Researcher: The binder covers a helix on the target, a polyketide cyclase/dehydrase from Pseudomonadota, along with neighbouring strands and loops rich in acidic residues.

The target sequence is MGRLMNNENVWRKTYTRTVNSNPQAIWQAFVDTANWKDWNPGVKSIDIEGPFTTGTAFTMELPEGEVVRSRLSEVAQEKYFIDETWVDDTRVTVEHRIEVTATGQCTLIYAITTQGPQAQAFGEGISADFPEVMAGLEKYLVEKGVK

The starting minibinder, 94 residues long, is MSKEEVKEIFAELKEKFPKNKELVEELEETLEEAVDEGVDVENLKVYFNALIKHPDSPRLTEALFIFAAKALKKKYPDSENLKKALELAKEIEK

How do they meet?

Modeller: Binder helices 3 and 4 lie against the target helix around Ala121, Phe122 and Gly125, while charged binder residues approach target Glu64, Glu66 and Asp88. Every structure and outcome here is computed, not measured. Each variant is built on the best design so far, called the reference.

Researcher: What happens with the binder swaps L60Q, F67I and L86R?

Modeller: In helix 4, Leu60 touches target Gln118 and Phe122, and Phe67 covers target Phe122, Gly125 and Ile126. Leu86 in helix 5 has no lasting contact. Predicted binding is greatly reduced, so the starting design remains the reference. No reliable bound arrangement emerges. Lost nonpolar packing around target Phe122 is a plausible cause, though the swaps cannot be separated.

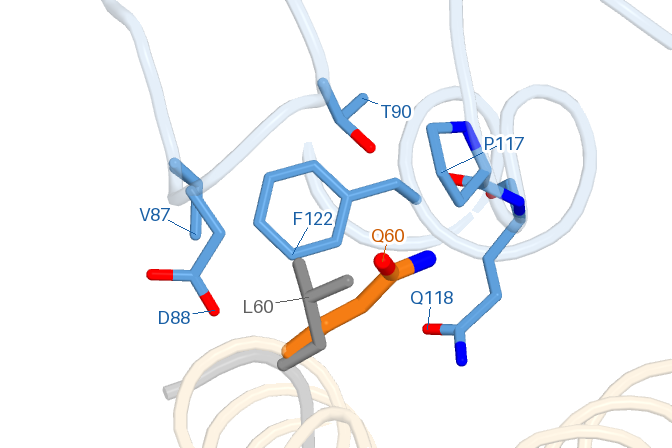
L60Q is overlaid on the reference pose near target Gln118 and Phe122, with the old side chain gray, the new one orange and target residues blue. Here and below, any dashes link polar atoms that lie close in one sampled model; some don't hold up in repeat predictions, and the text doesn't count them.

Researcher: And Y47N, H54W and E62H?

Modeller: Tyr47 in helix 3 rests on target Ala121 and Gly125, the loop residue His54 meets target Gln118, and Glu62 in helix 4 sits near the like-charged target Glu66. Predicted affinity falls steeply, and the binder cannot be placed with confidence. Any relief of charge repulsion may be outweighed by losing the tyrosine ring or adding a bulky tryptophan.

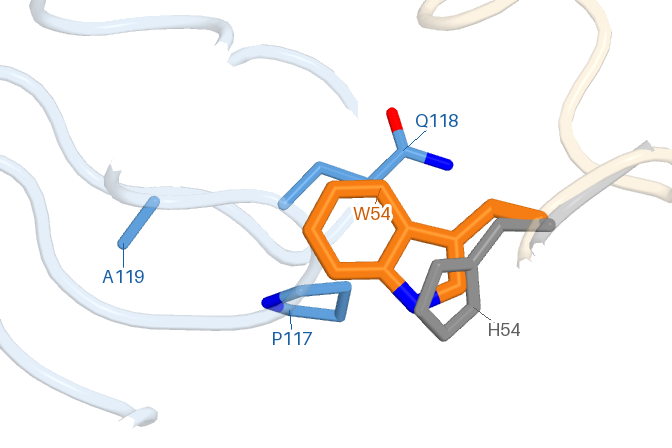
H54W is laid onto the reference pose beside target Pro117, Gln118 and Ala119.

Researcher: How about L60T, L64F and K90Y?

Modeller: Leu60 contacts target Gln118 and Phe122, while Leu64, also in helix 4, grazes target Ala121. Lys90 in helix 5 lies against target Glu64 and hydrogen-bonds to its backbone. The set is computed to be highly unfavorable, leaving no dependable pose. Threonine offers less nonpolar surface, phenylalanine needs more room and tyrosine lacks lysine's charge, so any of them could contribute.

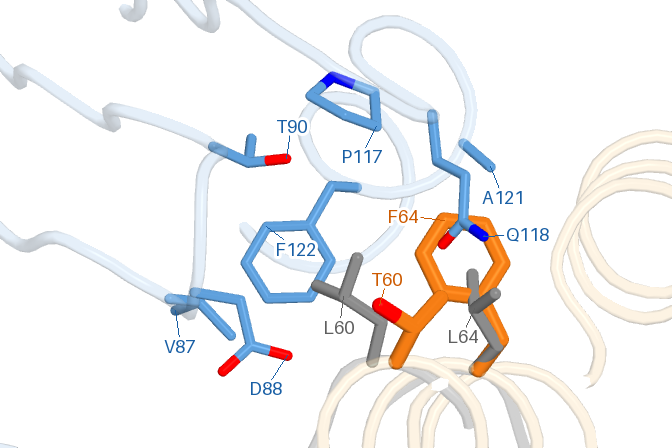
L60T and L64F appear on the reference pose near target Gln118, Ala121 and Phe122.

Researcher: What does H54M do?

Modeller: His54 reaches target Gln118 from the loop between binder helices 3 and 4. Predicted binding is improved, and this variant becomes the reference. Met54 only brushes target Gln118, and binder Leu60 loses its contact there, so the contacts do not explain the gain. A flexible nonpolar chain may simply suit this loop better.

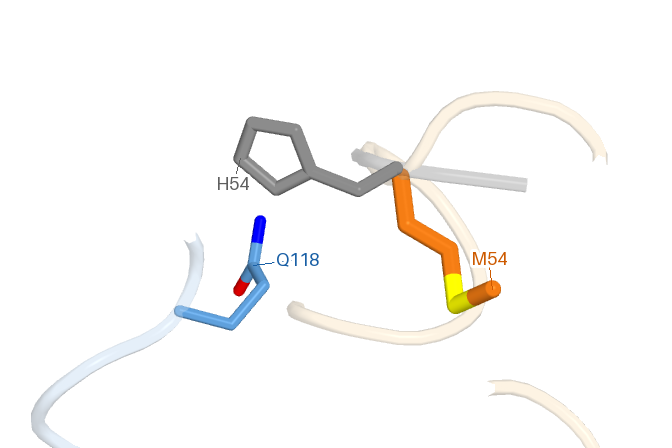
H54M is shown beside target Gln118.

Researcher: With Met54 in place, what about A50V?

Modeller: Ala50 in helix 3 sits against target Gln118. The swap is predicted to destabilize the complex severely and is dropped. Val50 makes only glancing contact with target Gln118 and Ala121. New salt bridges, from binder Arg59 to target Asp88 and binder Lys74 to target Glu132, do not compensate. Branched valine probably fits this spot, or the helix itself, less well than alanine.

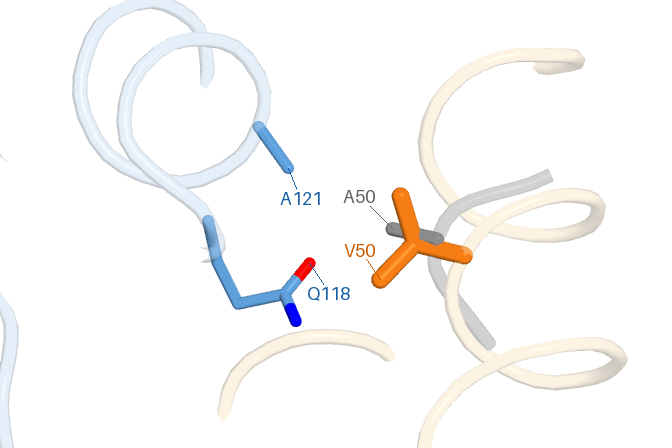
A50V is shown with target Gln118 and Ala121.

Researcher: How does F67R fare?

Modeller: In the reference, the Phe67 ring lies on target Phe122 and Gly125. Predicted affinity falls sharply, with no trustworthy pose. Glycine has no side chain, so it leaves a flat patch that a ring can cover. Arginine would probably bury a charge there without a partner.

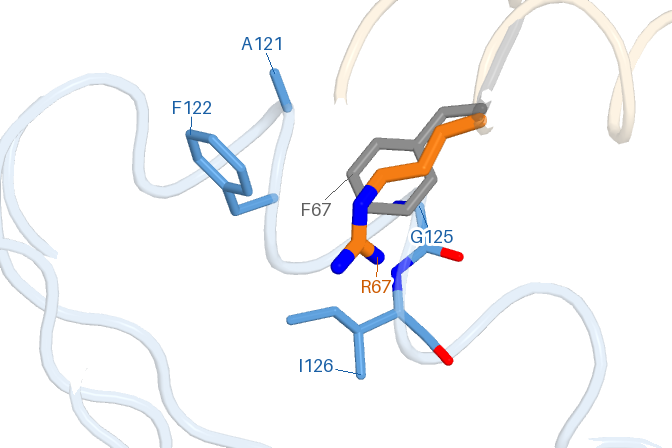
F67R is overlaid on the reference pose by target Phe122, Gly125 and Ile126.

Researcher: And F67G?

Modeller: This removes the same ring from target Phe122 and Gly125. It is computed to be strongly unfavorable, and the binder's placement becomes uncertain. No charge is added, which suggests that losing the ring matters in itself, although glycine may also loosen helix 4.

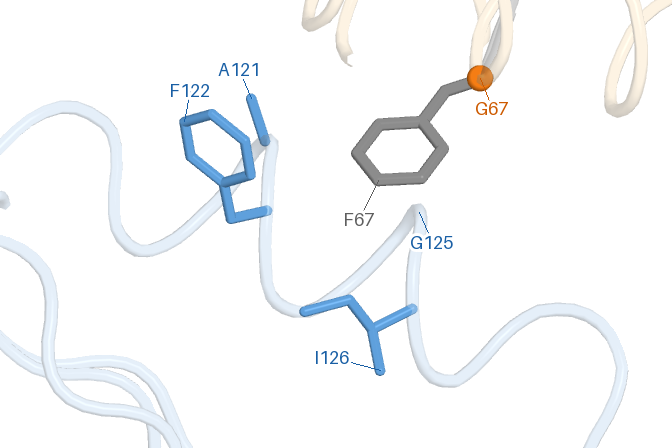
F67G appears on the reference pose opposite target Phe122 and Gly125.

Researcher: What comes of N43L, L64R and F67Y?

Modeller: Asn43 in helix 3 has no persistent contact. Leu64 and Phe67 both touch target Phe122, and the binder ring also meets target Gly125. Predicted binding is much reduced, without a convincing bound arrangement. A charge and a hydroxyl may be costly on this nonpolar patch, but tyrosine's own effect is not isolated.

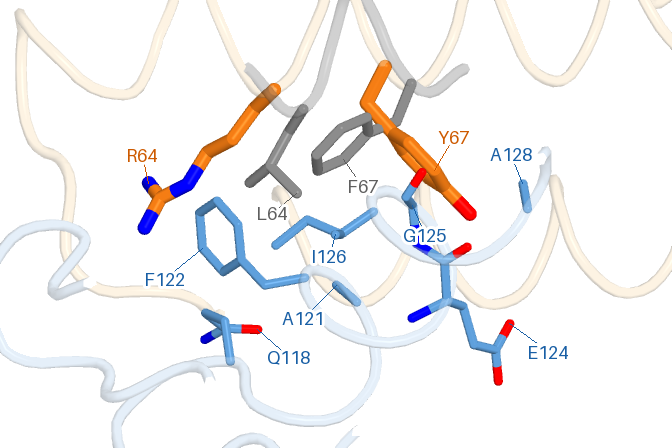
F67Y and L64R are laid onto the reference pose near target Ala121, Phe122 and Gly125.

Researcher: What about Y47R?

Modeller: Tyr47 covers target Ala121 and Gly125 and hydrogen-bonds to that glycine's backbone. Arginine is predicted to destabilize the complex greatly, and no pose is well supported. These small target residues likely suit a broad, rigid ring better than a flexible, charged chain.

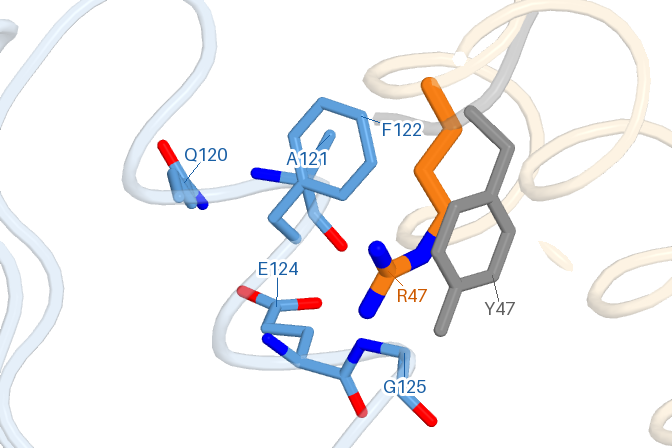
Y47R is overlaid on the reference pose near target Ala121, Glu124 and Gly125.

Researcher: How do V46L, I66N and K74T turn out?

Modeller: Val46 in helix 3 touches target Gln120 and Ala121. In helix 4, Ile66 leans on target Glu64, and Lys74 hydrogen-bonds to the backbone of target Ala128. Predicted affinity falls a long way. The binder shifts, with Leu46 additionally reaching target Glu124, Asn66 hardly meeting target Glu64 and Thr74 making no stable contact. The losses along helix 4 may matter, or leucine may push the binder out of position.

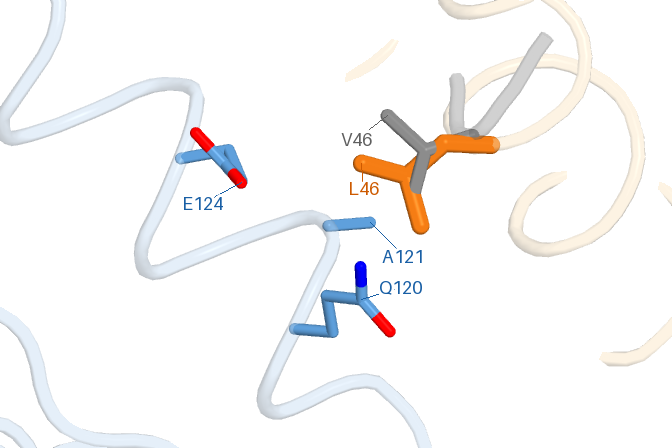
V46L is shown with target Gln120, Ala121 and Glu124.

Researcher: And V46I, E62R and L64M?

Modeller: Val46 meets target Gln120 and Ala121, Glu62 faces the negative target Glu66, and Leu64 touches target Phe122. The combination is computed to be favorable and joins Met54 in the new reference. Ile46 keeps valine's contacts, Arg62 forms a salt bridge with target Glu66, and Met64 spans target Ala121 and Phe122. Turning repulsion into attraction and broadening the packing could both help, but no single swap can take the credit.

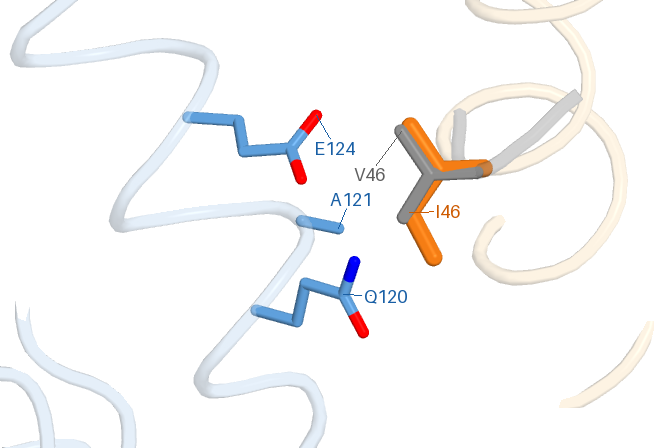
V46I is shown against target Gln120, Ala121 and Glu124.

Researcher: From there, what do I46L, R62N and K90I do?

Modeller: Ile46 contacts target Gln120 and Ala121, Arg62 pairs with target Glu66, and Lys90 rests on target Glu64. Predicted binding is heavily reduced, with no reliable placement. Removing positive charges beside these glutamates is a likely cost, and leucine's different branching may add to it.

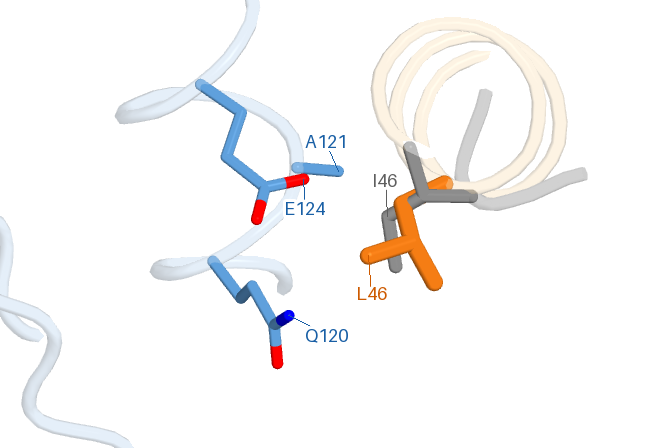
I46L is shown near target Gln120, Ala121 and Glu124.

Researcher: What about A50L, K53S and L60I?

Modeller: Ala50 touches target Gln118, which Lys53, also in helix 3, only skims. Leu60 now lies against target Asp88 and Phe122. The swaps are predicted to destabilize the complex badly, and the pose is unresolved. Crowding at binder position 50 would agree with A50V, though the other swaps may share the blame.

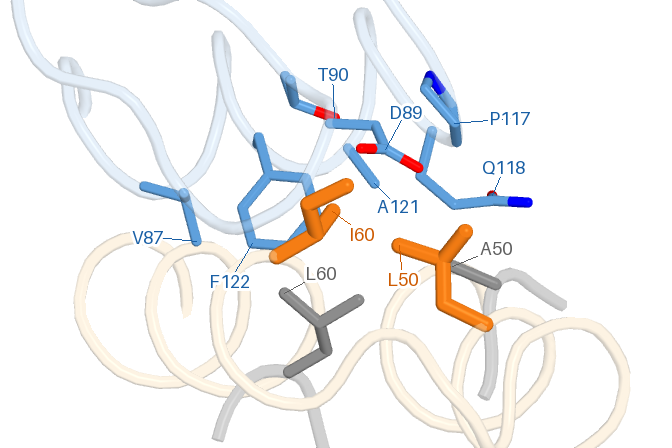
L60I and A50L appear on the reference pose near target Val87, Gln118 and Phe122.

Researcher: How does F67D compare?

Modeller: Phe67 here covers target Phe122, Gly125 and Ile126. Predicted affinity falls drastically, and no credible pose remains. Positive, negative and absent side chains all fare poorly, so lost ring packing is the simplest shared explanation. Aspartate may also be repelled by this acidic surface.

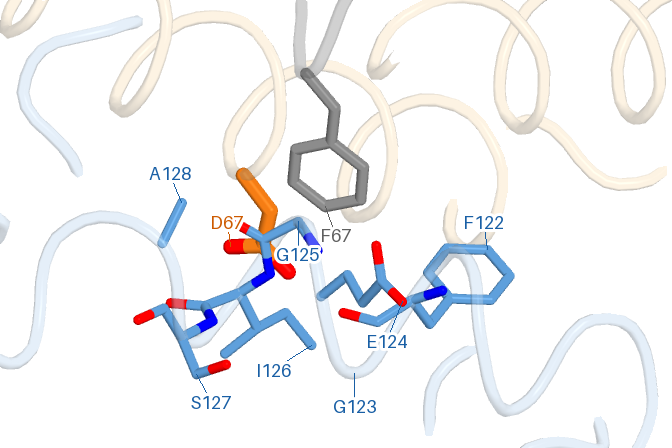
F67D is laid onto the reference pose beside target Phe122, Gly125 and Ile126.

Researcher: And D36E, T61L and L72I?

Modeller: Asp36 is in helix 2, Thr61 and Leu72 are in helix 4, and none consistently touches the target. Predicted affinity rises, so all three swaps are kept. The new residues make no lasting contact either. Elsewhere, binder Met54 gains contact with target Phe122, while binder Lys70 stops packing against target Glu64 but has a salt bridge to it. The binder's helices may settle differently, but the contacts give no clear cause.

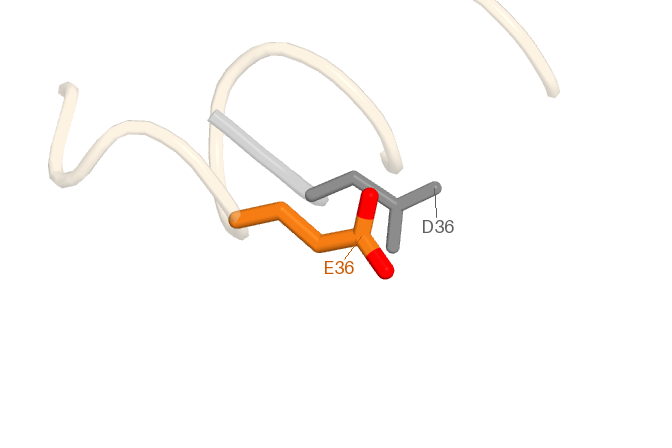
D36E is shown with no target residue near enough to draw.

Researcher: Which design is best overall?

Modeller: The one carrying D36E, V46I, H54M, T61L, E62R, L64M and L72I. Its predicted binding is greatly improved over the start, and its interface is modelled with confidence.

Its sequence is MSKEEVKEIFAELKEKFPKNKELVEELEETLEEAVEEGVDVENLKIYFNALIKMPDSPRLLRAMFIFAAKAIKKKYPDSENLKKALELAKEIEK

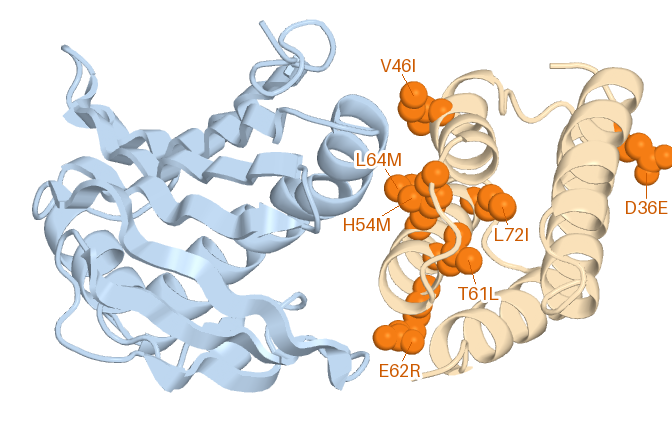
The final complex has the target in pale blue and the binder in pale orange, with side chains that differ from the start as orange spheres.

Researcher: What does this target want from a binder?

Modeller: The predictions favor aromatic rings at binder positions 47 and 67, covering the target helix around Gly125, and a small alanine at 50 beside target Gln118. Nonpolar Ile46, Met54, Leu60 and Met64 complete the binder's packing around target Ala121 and Phe122, though only Met54 is supported by a lone swap. At the acidic rim, the favored design is positive: binder Arg59 and Arg62 pair with target Glu66, and binder Lys70 and Lys90 meet target Glu64.

The predictions argue against trading either ring for a charge, stripping position 67 to glycine or enlarging Ala50. More tentatively, since the evidence comes from combined swaps, they disfavor leucine at 46, polar residues at 60, and replacing binder Lys90.